# Shaping a minibinder against cytidylate kinase

The target, cytidylate kinase from Rhodospirillales: MTNILNVISAMAEVAAVTTDGSLLTPKQPVVTISRDYGSGGDVIATRLAQRLGLSVYDDEILRAMALRLKEDPAVVRQLDEGLGRAKDMWLYRLFSGKEVGFDAYRDTLIKLIMSLGRLGGVIVGRGAHLILADARALRIRIIGTPTVCAARMAAEGHGTYEEQLVKARETNHRRERFVHDMFGAHLADVHQYDVIINTDRMDDFEDAVEMLVLMAEAVHNGRMLGLKKPEAAQ

The starting binder, 76 residues long: MIKKGSKKEASKKEEEFFKFAKENPEIEQDEDFDRFVFLYGKVMSIDDEKKRKDYEKRFEELLEENPLFKEFIEQQ

A model of the two together, with the target as the first chain:
Amino acid sequence: MTNILNVISAMAEVAAVTTDGSLLTPKQPVVTISRDYGSGGDVIATRLAQRLGLSVYDDEILRAMALRLKEDPAVVRQLDEGLGRAKDMWLYRLFSGKEVGFDAYRDTLIKLIMSLGRLGGVIVGRGAHLILADARALRIRIIGTPTVCAARMAAEGHGTYEEQLVKARETNHRRERFVHDMFGAHLADVHQYDVIINTDRMDDFEDAVEMLVLMAEAVHNGRMLGLKKPEAAQ
Amino acid sequence: MIKKGSKKEASKKEEEFFKFAKENPEIEQDEDFDRFVFLYGKVMSIDDEKKRKDYEKRFEELLEENPLFKEFIEQQ
């Protein structure tokens, strides 16, 4: 509750000060993480965020924020104005110019994630890697085979191996369906990410986190990715 | 099966769902929540018959996979 309201206030403050609508100059580093169930992606996200001094915005937090914003149209309009015309070009690319139907909630979720792309943070799931594809963000995918992931989750006390295997397959399927149904994309398409890490053979993730910190800092400082800044003030 | 309605009827049904979800936290917290909202809205509003049938198929698949949302639809 309190963290959500503070984040909404911070997003509104960024929207009021930054008038160019550019997602190429975020206030803090921006990282998106897409992950397989039990691959260690959530641990990596938490550790990466700690190292960068960032908040983590996972599925639950993003949903709670989107629902809260749905109840406050004035704030949604303020965020939308702060994104400016750059938003229109990114939405056009994201949906290939085909906007259809009844999707006010999806629109709010997209605007939220774009606004986080200006504020900074580690954004987990919900197609953030697609929404922020043209932003200055490091787009990470953490993969693992269902059997290895299930064994890891069972070893960590989350249930039996058999229960965890079912959960891994169901969760991964639901995440694939989400990206396909919401954005018309395939979660497993490797070309959507800047970095893909297979954790099947990893005992711990410390060195992977260190590599990702260096990459996220490089991206934030205008290196590594050849992105061009949209000139919304022009 | 969900029948296509007017945009006003679709908006009303969306609001009814959000009200229901607010009263039923397990639905609001479910990982399929966003996908349900999207597919439900598409099925109720899209005019193109071929595209609408595709979304209806995906929507029915979601309902078969997730009984929480199936129960809501059956109460409609």
């Amino acid at each position: 509750m309190t963290n959500i309201l503070n984040v909404i206030s911070a997003m509104a403050e960024v929207a009021a000060v930054t008038t160019d609508g550019s997602l190429l100059t975020p206030k803090q580093p921006v990282v998106t993480i897409s992950r397989d169930y039990g691959s260690g992606g959530d641990v990596i996200a938490t550790r990466l965020a700690q190292r960068l001094g960032l908040s983590v915005y996972d599925d639950e937090i993003l949903r709670a924020m989107a629902l809260r914003l749905k109840e406050d149209p004035a704030v949604v309009r303020q965020l939308d104005e702060g994104l400016g015309r750059a938003k229109d070009m990114w939405l056009y690319r994201l949906f290939s110019g085909k906007e259809v139907g009844f999707d006010a909630y999806r629109d709010t979720l997209i605007k939220l994630i774009m606004s986080l792309g200006r504020l900074g943070g580690v954004i987990v799931g919900r197609g953030a890697h697609l929404i922020l594809a043209d932003a200055r963000a490091l787009r990470i995918r953490i993969i693992g085979t269902p059997t290895v992931c299930a064994a890891r989750m069972a070893a960590e006390g989350h249930g039996t191996y058999e229960e965890q295997l079912v959960k891994a397959r169901e969760t991964n399927h639901r995440r694939e369906r989400f990206v396909h149904d919401m954005f018309g994309a395939h979660l497993a398409d490797v070309h959507q990410y800047d970095v893909i890490i297979n954790t099947d053979r990893m005992d711990d993730f410390e060195d992977a986190v260190e590599m990702l910190v260096l990459m996220a800092e490089a991206v934030h400082n205008g290196r590594m990715l050849g992105l061009k800044k949209p000139e919304a003030a022009q | 099966m969900i029948k296509k309605g007017s945009k006003k009827e679709a908006s009303k049904k969306e609001e009814e769902f959000f009200k229901f979800a607010k009263e039923n936290p397990e639905i609001e917290q479910d990982e399929d929540f966003d996908r349900f909202v999207f597919l439900y809205g598409k099925v109720m509003s899209i005019d193109d018959e071929k595209k609408r049938k595709d979304y209806e198929k995906r929507f029915e698949e979601l309902l078969e996979e997730n009984p929480l949302f199936k129960e809501f639809i059956e109460q409609q």

The target site combined nonpolar side chains, including L67, F102, Y105, F178 and M182, with many charged ones. Most of those charges were positive, such as R63, K70, R106, R126, R174, R175 and R177, while D59, E71 and D181 were negative. The binder met this surface mainly with its third helix and the acidic loop before it, supported by the other three helices.

All structures were computed, and the effect of each mutation was inferred from the predicted interface rather than measured. Each step was compared with the parent sequence, meaning the best design up to that point.

## 1. D to S at position 34, F to Y at position 38

For this binder, the pair was predicted to hinder binding greatly. Binder D34 had formed a salt bridge with target R126 and a hydrogen bond with Y105, while binder F38 lay against target R106, D181 and M182. The variant could not be placed reliably and was dropped. Either the lost charge or the added hydroxyl could have been responsible.

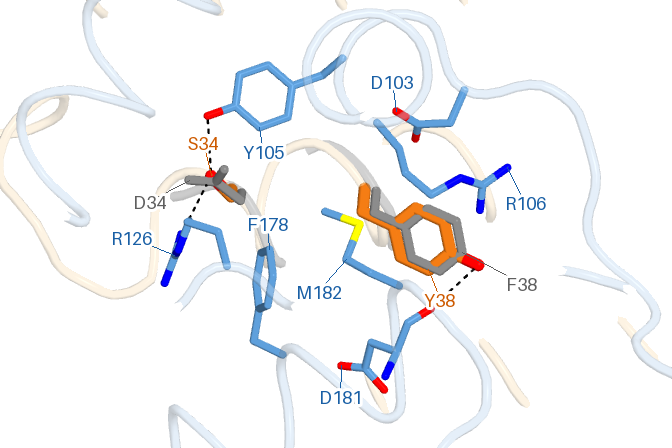
D34S and F38Y near target Y105, R126, D181 and M182, with old side chains in gray, new ones in orange and target residues in blue. Only one of the repeated predictions is pictured each time, with dashes for its possible hydrogen bonds; a bond that most other predictions lack is treated as absent in the text.

## 2. L to E at position 39

The modelled interaction lost much of its strength against the parent sequence, which was retained. Binder L39 had rested on target D181. No trustworthy complex emerged, but a glutamate here would plausibly have brought two negative charges together.

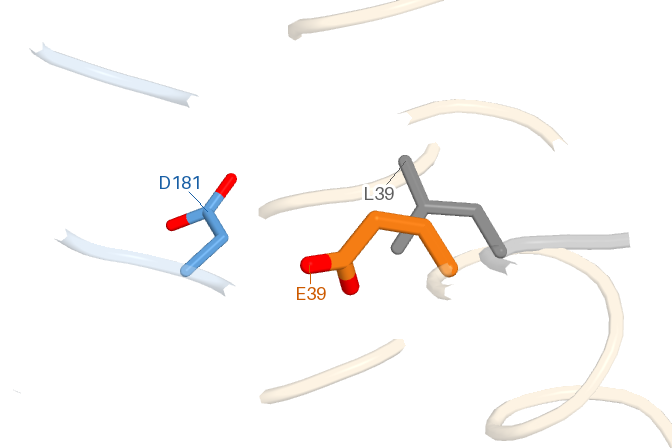
L39E beside target D181.

## 3. R to Y at position 35

This substitution enhanced predicted affinity and was carried forward. Binder R35 had formed a salt bridge with target D181, but it also sat near the positive R177. Tyrosine packed against both and hydrogen-bonded to D181, and binder D32 gained a salt bridge with target R177. A neutral ring probably suited this spot because it relieved repulsion while preserving a polar contact.

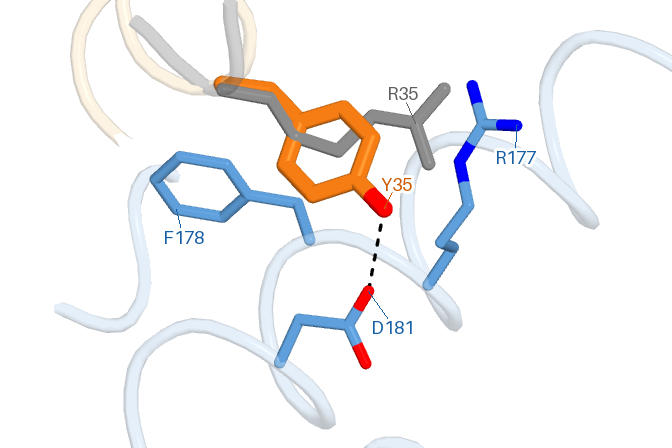
R35Y among target R177, F178 and D181.

## 4. E to R at position 31

This variant lost a great deal of computed affinity and was set aside. Binder E31 had paired with target R175 and made a backbone hydrogen bond to R126. Arginine made neither contact and lay against the like-charged target R174. Although the acidic target D59 was near the original glutamate, the surrounding positive charge appeared to matter more.

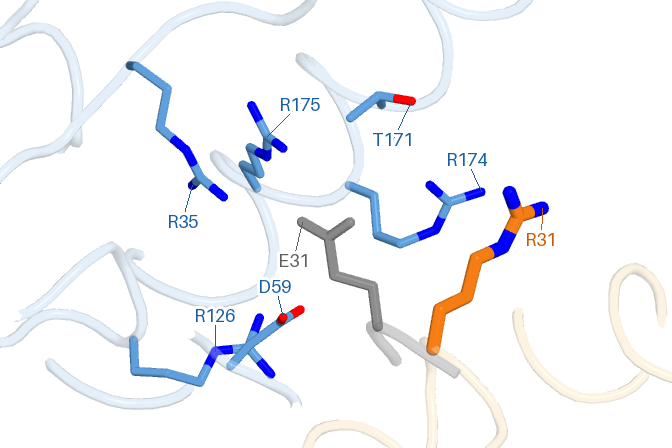
E31R with target D59, R126, R174 and R175.

## 5. D to P at position 30, D to W at position 47

The predicted binding outlook was strongly negative, and neither mutation was kept. Both residues sat in binder loops, where D30 only grazed target R63 and D47 had no lasting partner. Those contacts did not explain why the variant lacked a dependable placement. Proline restricts the backbone and might have distorted its loop, but it was not tested alone.

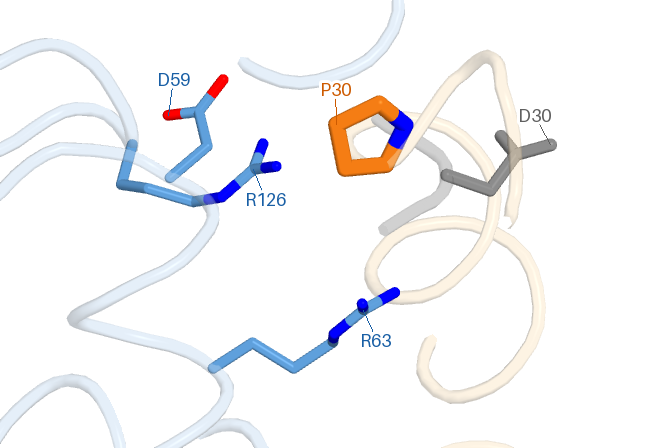
D30P near target D59, R63 and R126.

## 6. E to D at position 28, F to W at position 33

For this binder, these mutations were expected to hinder binding severely, so the parent sequence stood. Binder E28 and F33 had both contacted target R63 and L67. The new arrangement was uncertain: the shorter acid may have lost packing, or the larger ring may not have fitted.

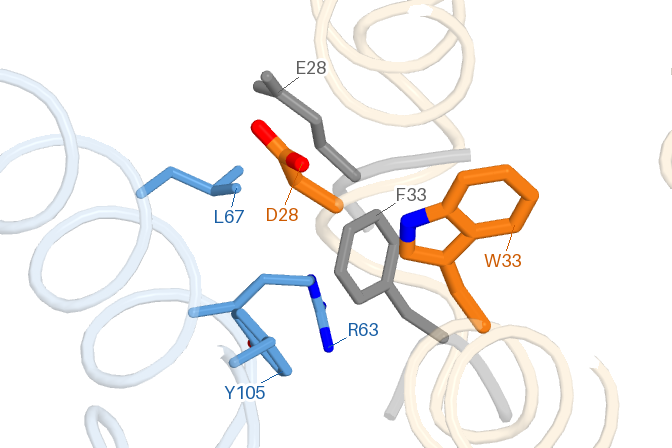
E28D and F33W laid onto the earlier design's pose, with target R63, L67 and Y105.

## 7. D to R at position 32, K to L at position 42

The computed interaction was far weaker than that of the parent sequence, and the pair was discarded. Binder D32 had formed salt bridges with target R174 and R177, while binder K42 sat near target R106. The variant found no convincing position. Placing an arginine between two others was the likelier problem, though the leucine could also have contributed.

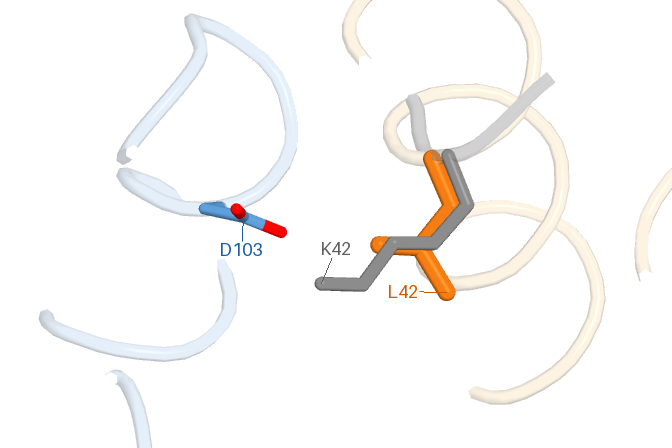
K42L laid onto the earlier design's pose, near target D103.

## 8. F to T at position 38

The substitution reduced predicted affinity and was not adopted. The binder's phenylalanine had reached both target D181 and M182, whereas threonine reached only M182. The small side chain probably covered this patch less well, and binder E31 also lost its hydrogen bond to target R126.

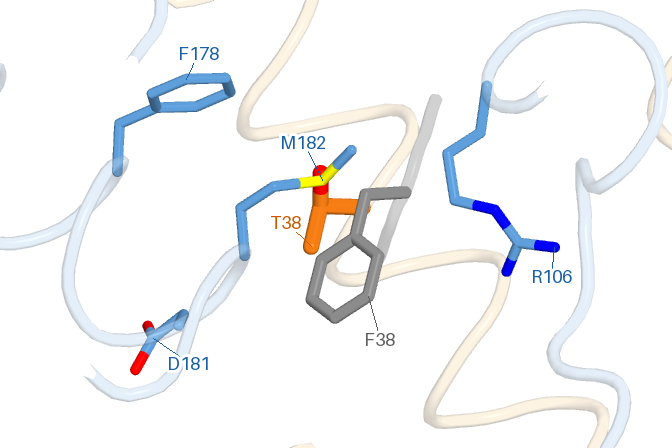
F38T with target R106, F178, D181 and M182.

## 9. E to K at position 31

The variant lost much of its modelled affinity and was rejected. Its contacts could not be assigned with confidence, but lysine could not have replaced the glutamate's salt bridge with target R175. Together with step 4, this suggested that positive charge was poorly tolerated here.

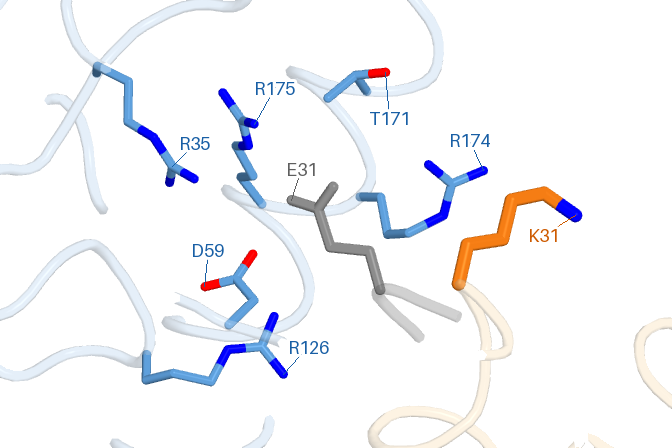
E31K with target D59, R126, R174 and R175.

## 10. G to V at position 41, E to Y at position 65

The predicted binding outlook was about neutral, leaving the parent sequence in place. Binder V41 packed against target F102, which glycine had only brushed. In the fourth helix, Y65 gave up a salt bridge with target R177 and leaned on target E170. A gain may have offset a loss, or both changes may have mattered little.

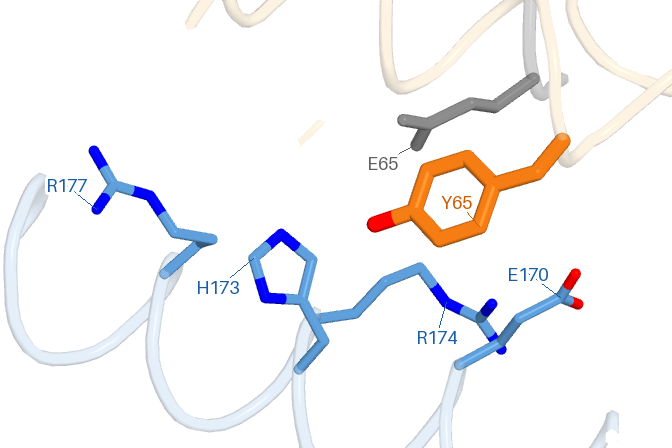
E65Y near target E170, H173, R174 and R177.

## 11. E to D at position 28, D to Q at position 32

For this binder, the combination was predicted to hinder binding and was dropped. Binder D28 lost contact with target L67 but formed salt bridges with R63 and R126. Binder Q32 still touched target R174, without the former salt bridges to R174 and R177. The new charge pairs apparently did not make up for what was lost.

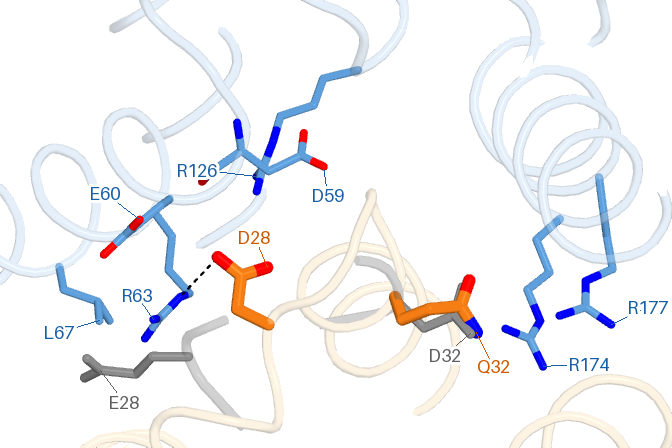
E28D and D32Q with target R63, L67, R126, R174 and R177.

## 12. D to N at position 30, M to Q at position 44

The modelled interaction lost strength against the parent sequence, so neither mutation stayed. Binder N30 gained a backbone hydrogen bond to target R63, and position 44 had no persistent contact before or after. These local contacts did not explain the decline. It may have been indirect, since binder D32 and E65 both lost salt bridges with target R177.

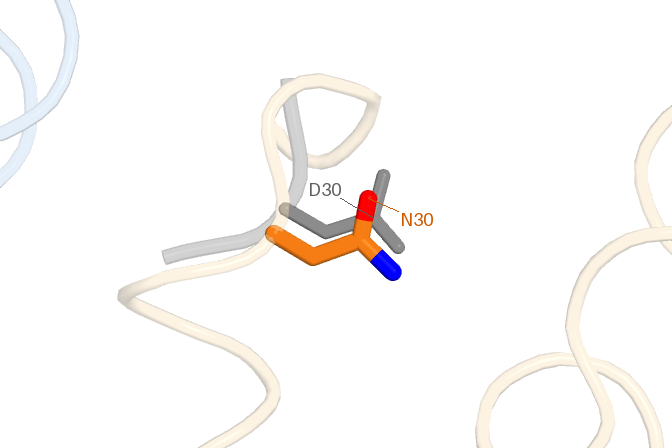
D30N, with no target residue close enough to be drawn.

## 13. D to R at position 32, S to A at position 45

These substitutions sharply reduced expected affinity and were discarded. Binder S45 had no stable target partner, whereas D32 had paired with target R174 and R177. As in step 7, no reliable complex was obtained. The repetition pointed toward the charge reversal, although neither step isolated it.

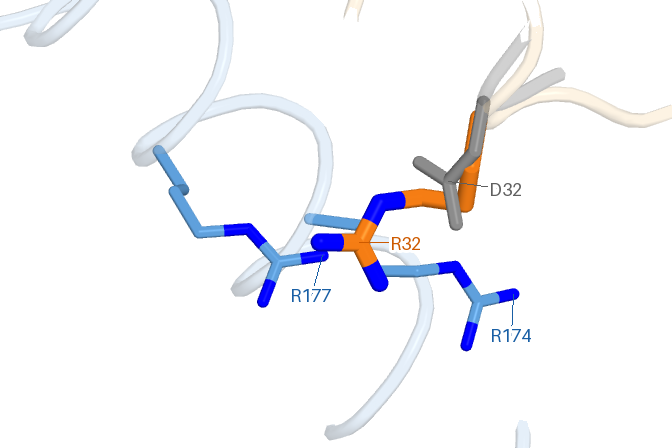
D32R laid onto the earlier design's pose, beside target R174 and R177.

## 14. Y to R at position 35, Y to L at position 40

This variant lost predicted affinity, and the parent sequence kept both tyrosines. Binder R35 recovered its salt bridge with target D181 but again approached R177, which lost its pairing with binder D32. Position 40 made no regular target contact in either form. The result agreed with step 3, though an effect of L40 on the binder's fold could not be excluded.

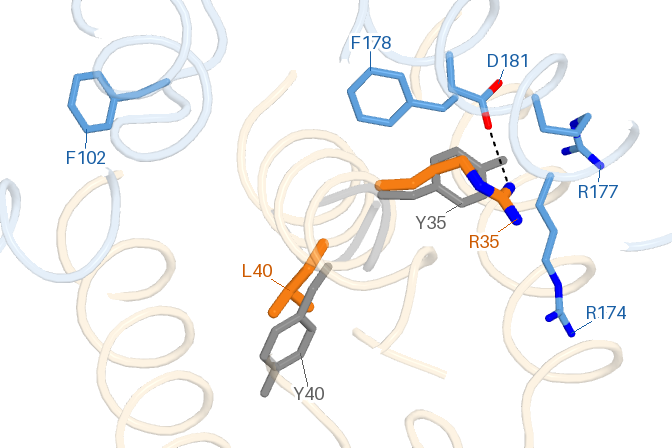
Y35R and Y40L with target F102, R177, F178 and D181.

## 15. G to M at position 41, K to Q at position 42

The predicted binding outlook was positive, and both mutations entered the parent sequence. Binder M41 reached across target F102 and D103, where glycine had offered almost nothing. Binder Q42 removed a positive charge near target R106 and hydrogen-bonded to the backbone of target G101. Better packing and less repulsion were both plausible causes, and this step could not separate them.

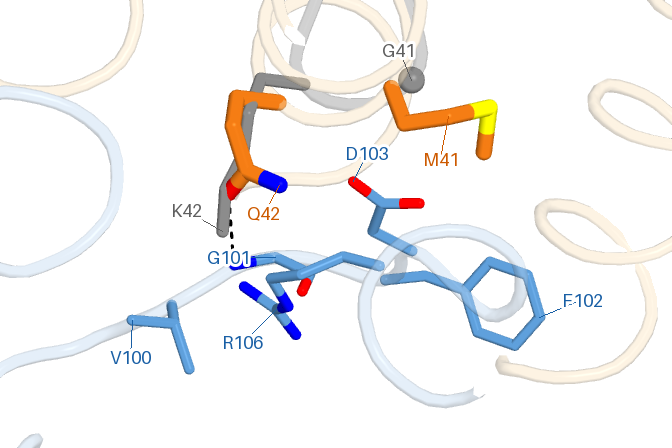
G41M and K42Q near target G101, F102, D103 and R106.

## 16. E to V at position 14, F to W at position 38

For this binder, the pair was computed to hinder binding greatly and was rejected. In the first helix, E14 had lain against target F102 and A104 and hydrogen-bonded to the backbone of A104 and Y105. Valine maintained none of this. Binder W38 still met target D181 and M182 and added a hydrogen bond to D103, but binder V37 lost contact with target Y105. The missing glutamate, the bulkier ring or both may have loosened the fit.

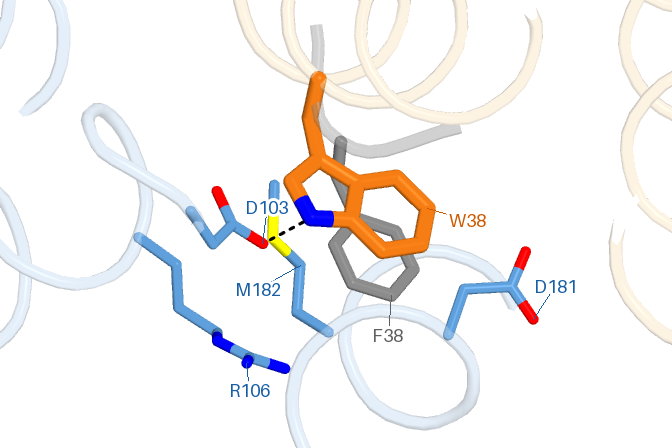
F38W with target D103, R106, D181 and M182.

## 17. S to Q at position 11, R to K at position 58

The modelled interaction gained strength over the parent sequence, and both mutations were kept. Binder Q11 rested on target F102, as serine had. Binder K58 preserved the salt bridge with target D181 without the arginine's close approach to R177. Binder E14 also gained a salt bridge with target K70. Reduced repulsion was a reasonable explanation, but neither mutation was tested alone.

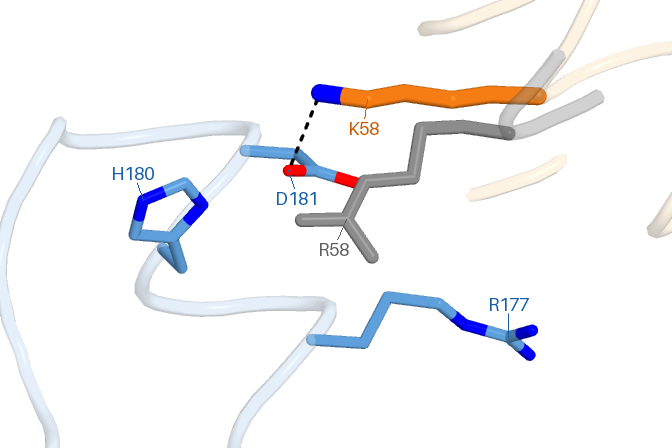
R58K beside target R177, H180 and D181.

## 18. E to K at position 28, D to E at position 34

These substitutions reduced predicted affinity and were not carried forward. Binder K28 retained the backbone hydrogen bond to target R63 but left L67. Binder E34 kept the salt bridge with target R126 and added one with R63, yet lost the hydrogen bond to Y105 and the packing against F178. Side-chain length may therefore have mattered at position 34, although the charge reversal at 28 could also explain the decline.

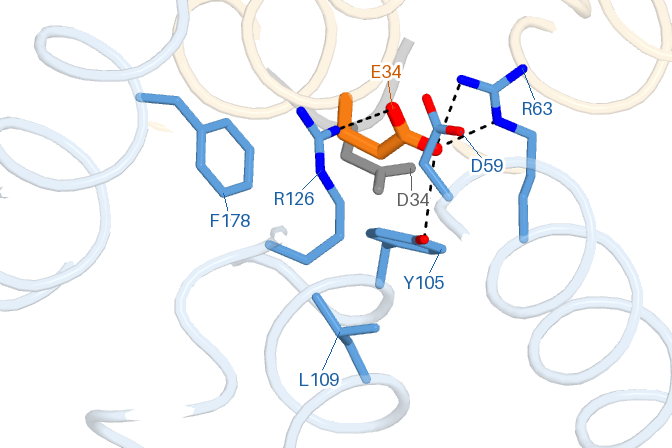
D34E among target R63, Y105, R126 and F178.

## The resulting design

The best design overall: MIKKGSKKEAQKKEEEFFKFAKENPEIEQDEDFDYFVFLYMQVMSIDDEKKRKDYEKKFEELLEENPLFKEFIEQQ

This sequence emerged from step 17, and its predicted binding was far better than that of the starting binder. It carried S to Q at position 11, R to Y at position 35, G to M at position 41, K to Q at position 42 and R to K at position 58.

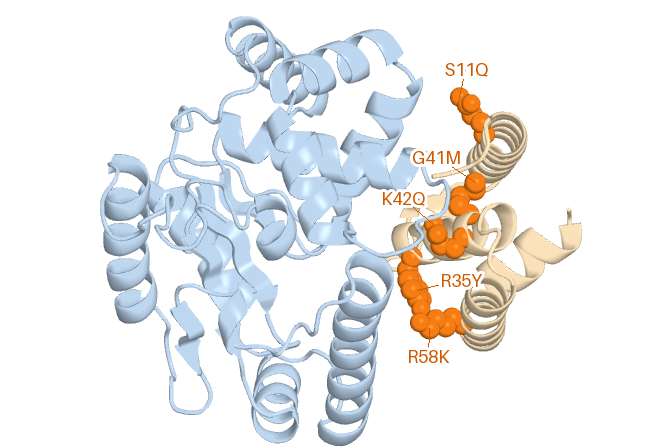
The whole final complex, with the target in pale blue, the binder in pale orange and side chains that differ from the start as orange spheres.

## What this target wanted from a binder

The predictions favored acidic residues at binder positions 31, 32 and 34, which in the final complex faced target R174, R177 and R126. Beside them, they favored aromatic packing: binder F33 against target L67 and Y105, binder F38 against target D181 and M182, and a neutral, hydrogen-bonding Y35 by target R177 and D181. Single mutations gave the clearest support at positions 31, 35 and 38.

Paired mutations supported the rest less directly. Around the target loop bearing F102, the favored binder offered a long nonpolar side chain at 41, a neutral amide at 42 and a glutamate at 14 that reached the target backbone. At 58, it offered a lysine that paired with target D181 while staying clear of R177.

The predictions disfavored positive charge at binder position 31 and probably 32, an acid at 39, and a small threonine at 38. Tryptophan at 33 or 38 also fared poorly, though only in pairs. Overall, they favored covering the target's nonpolar patches while keeping positive side chains away from its arginines.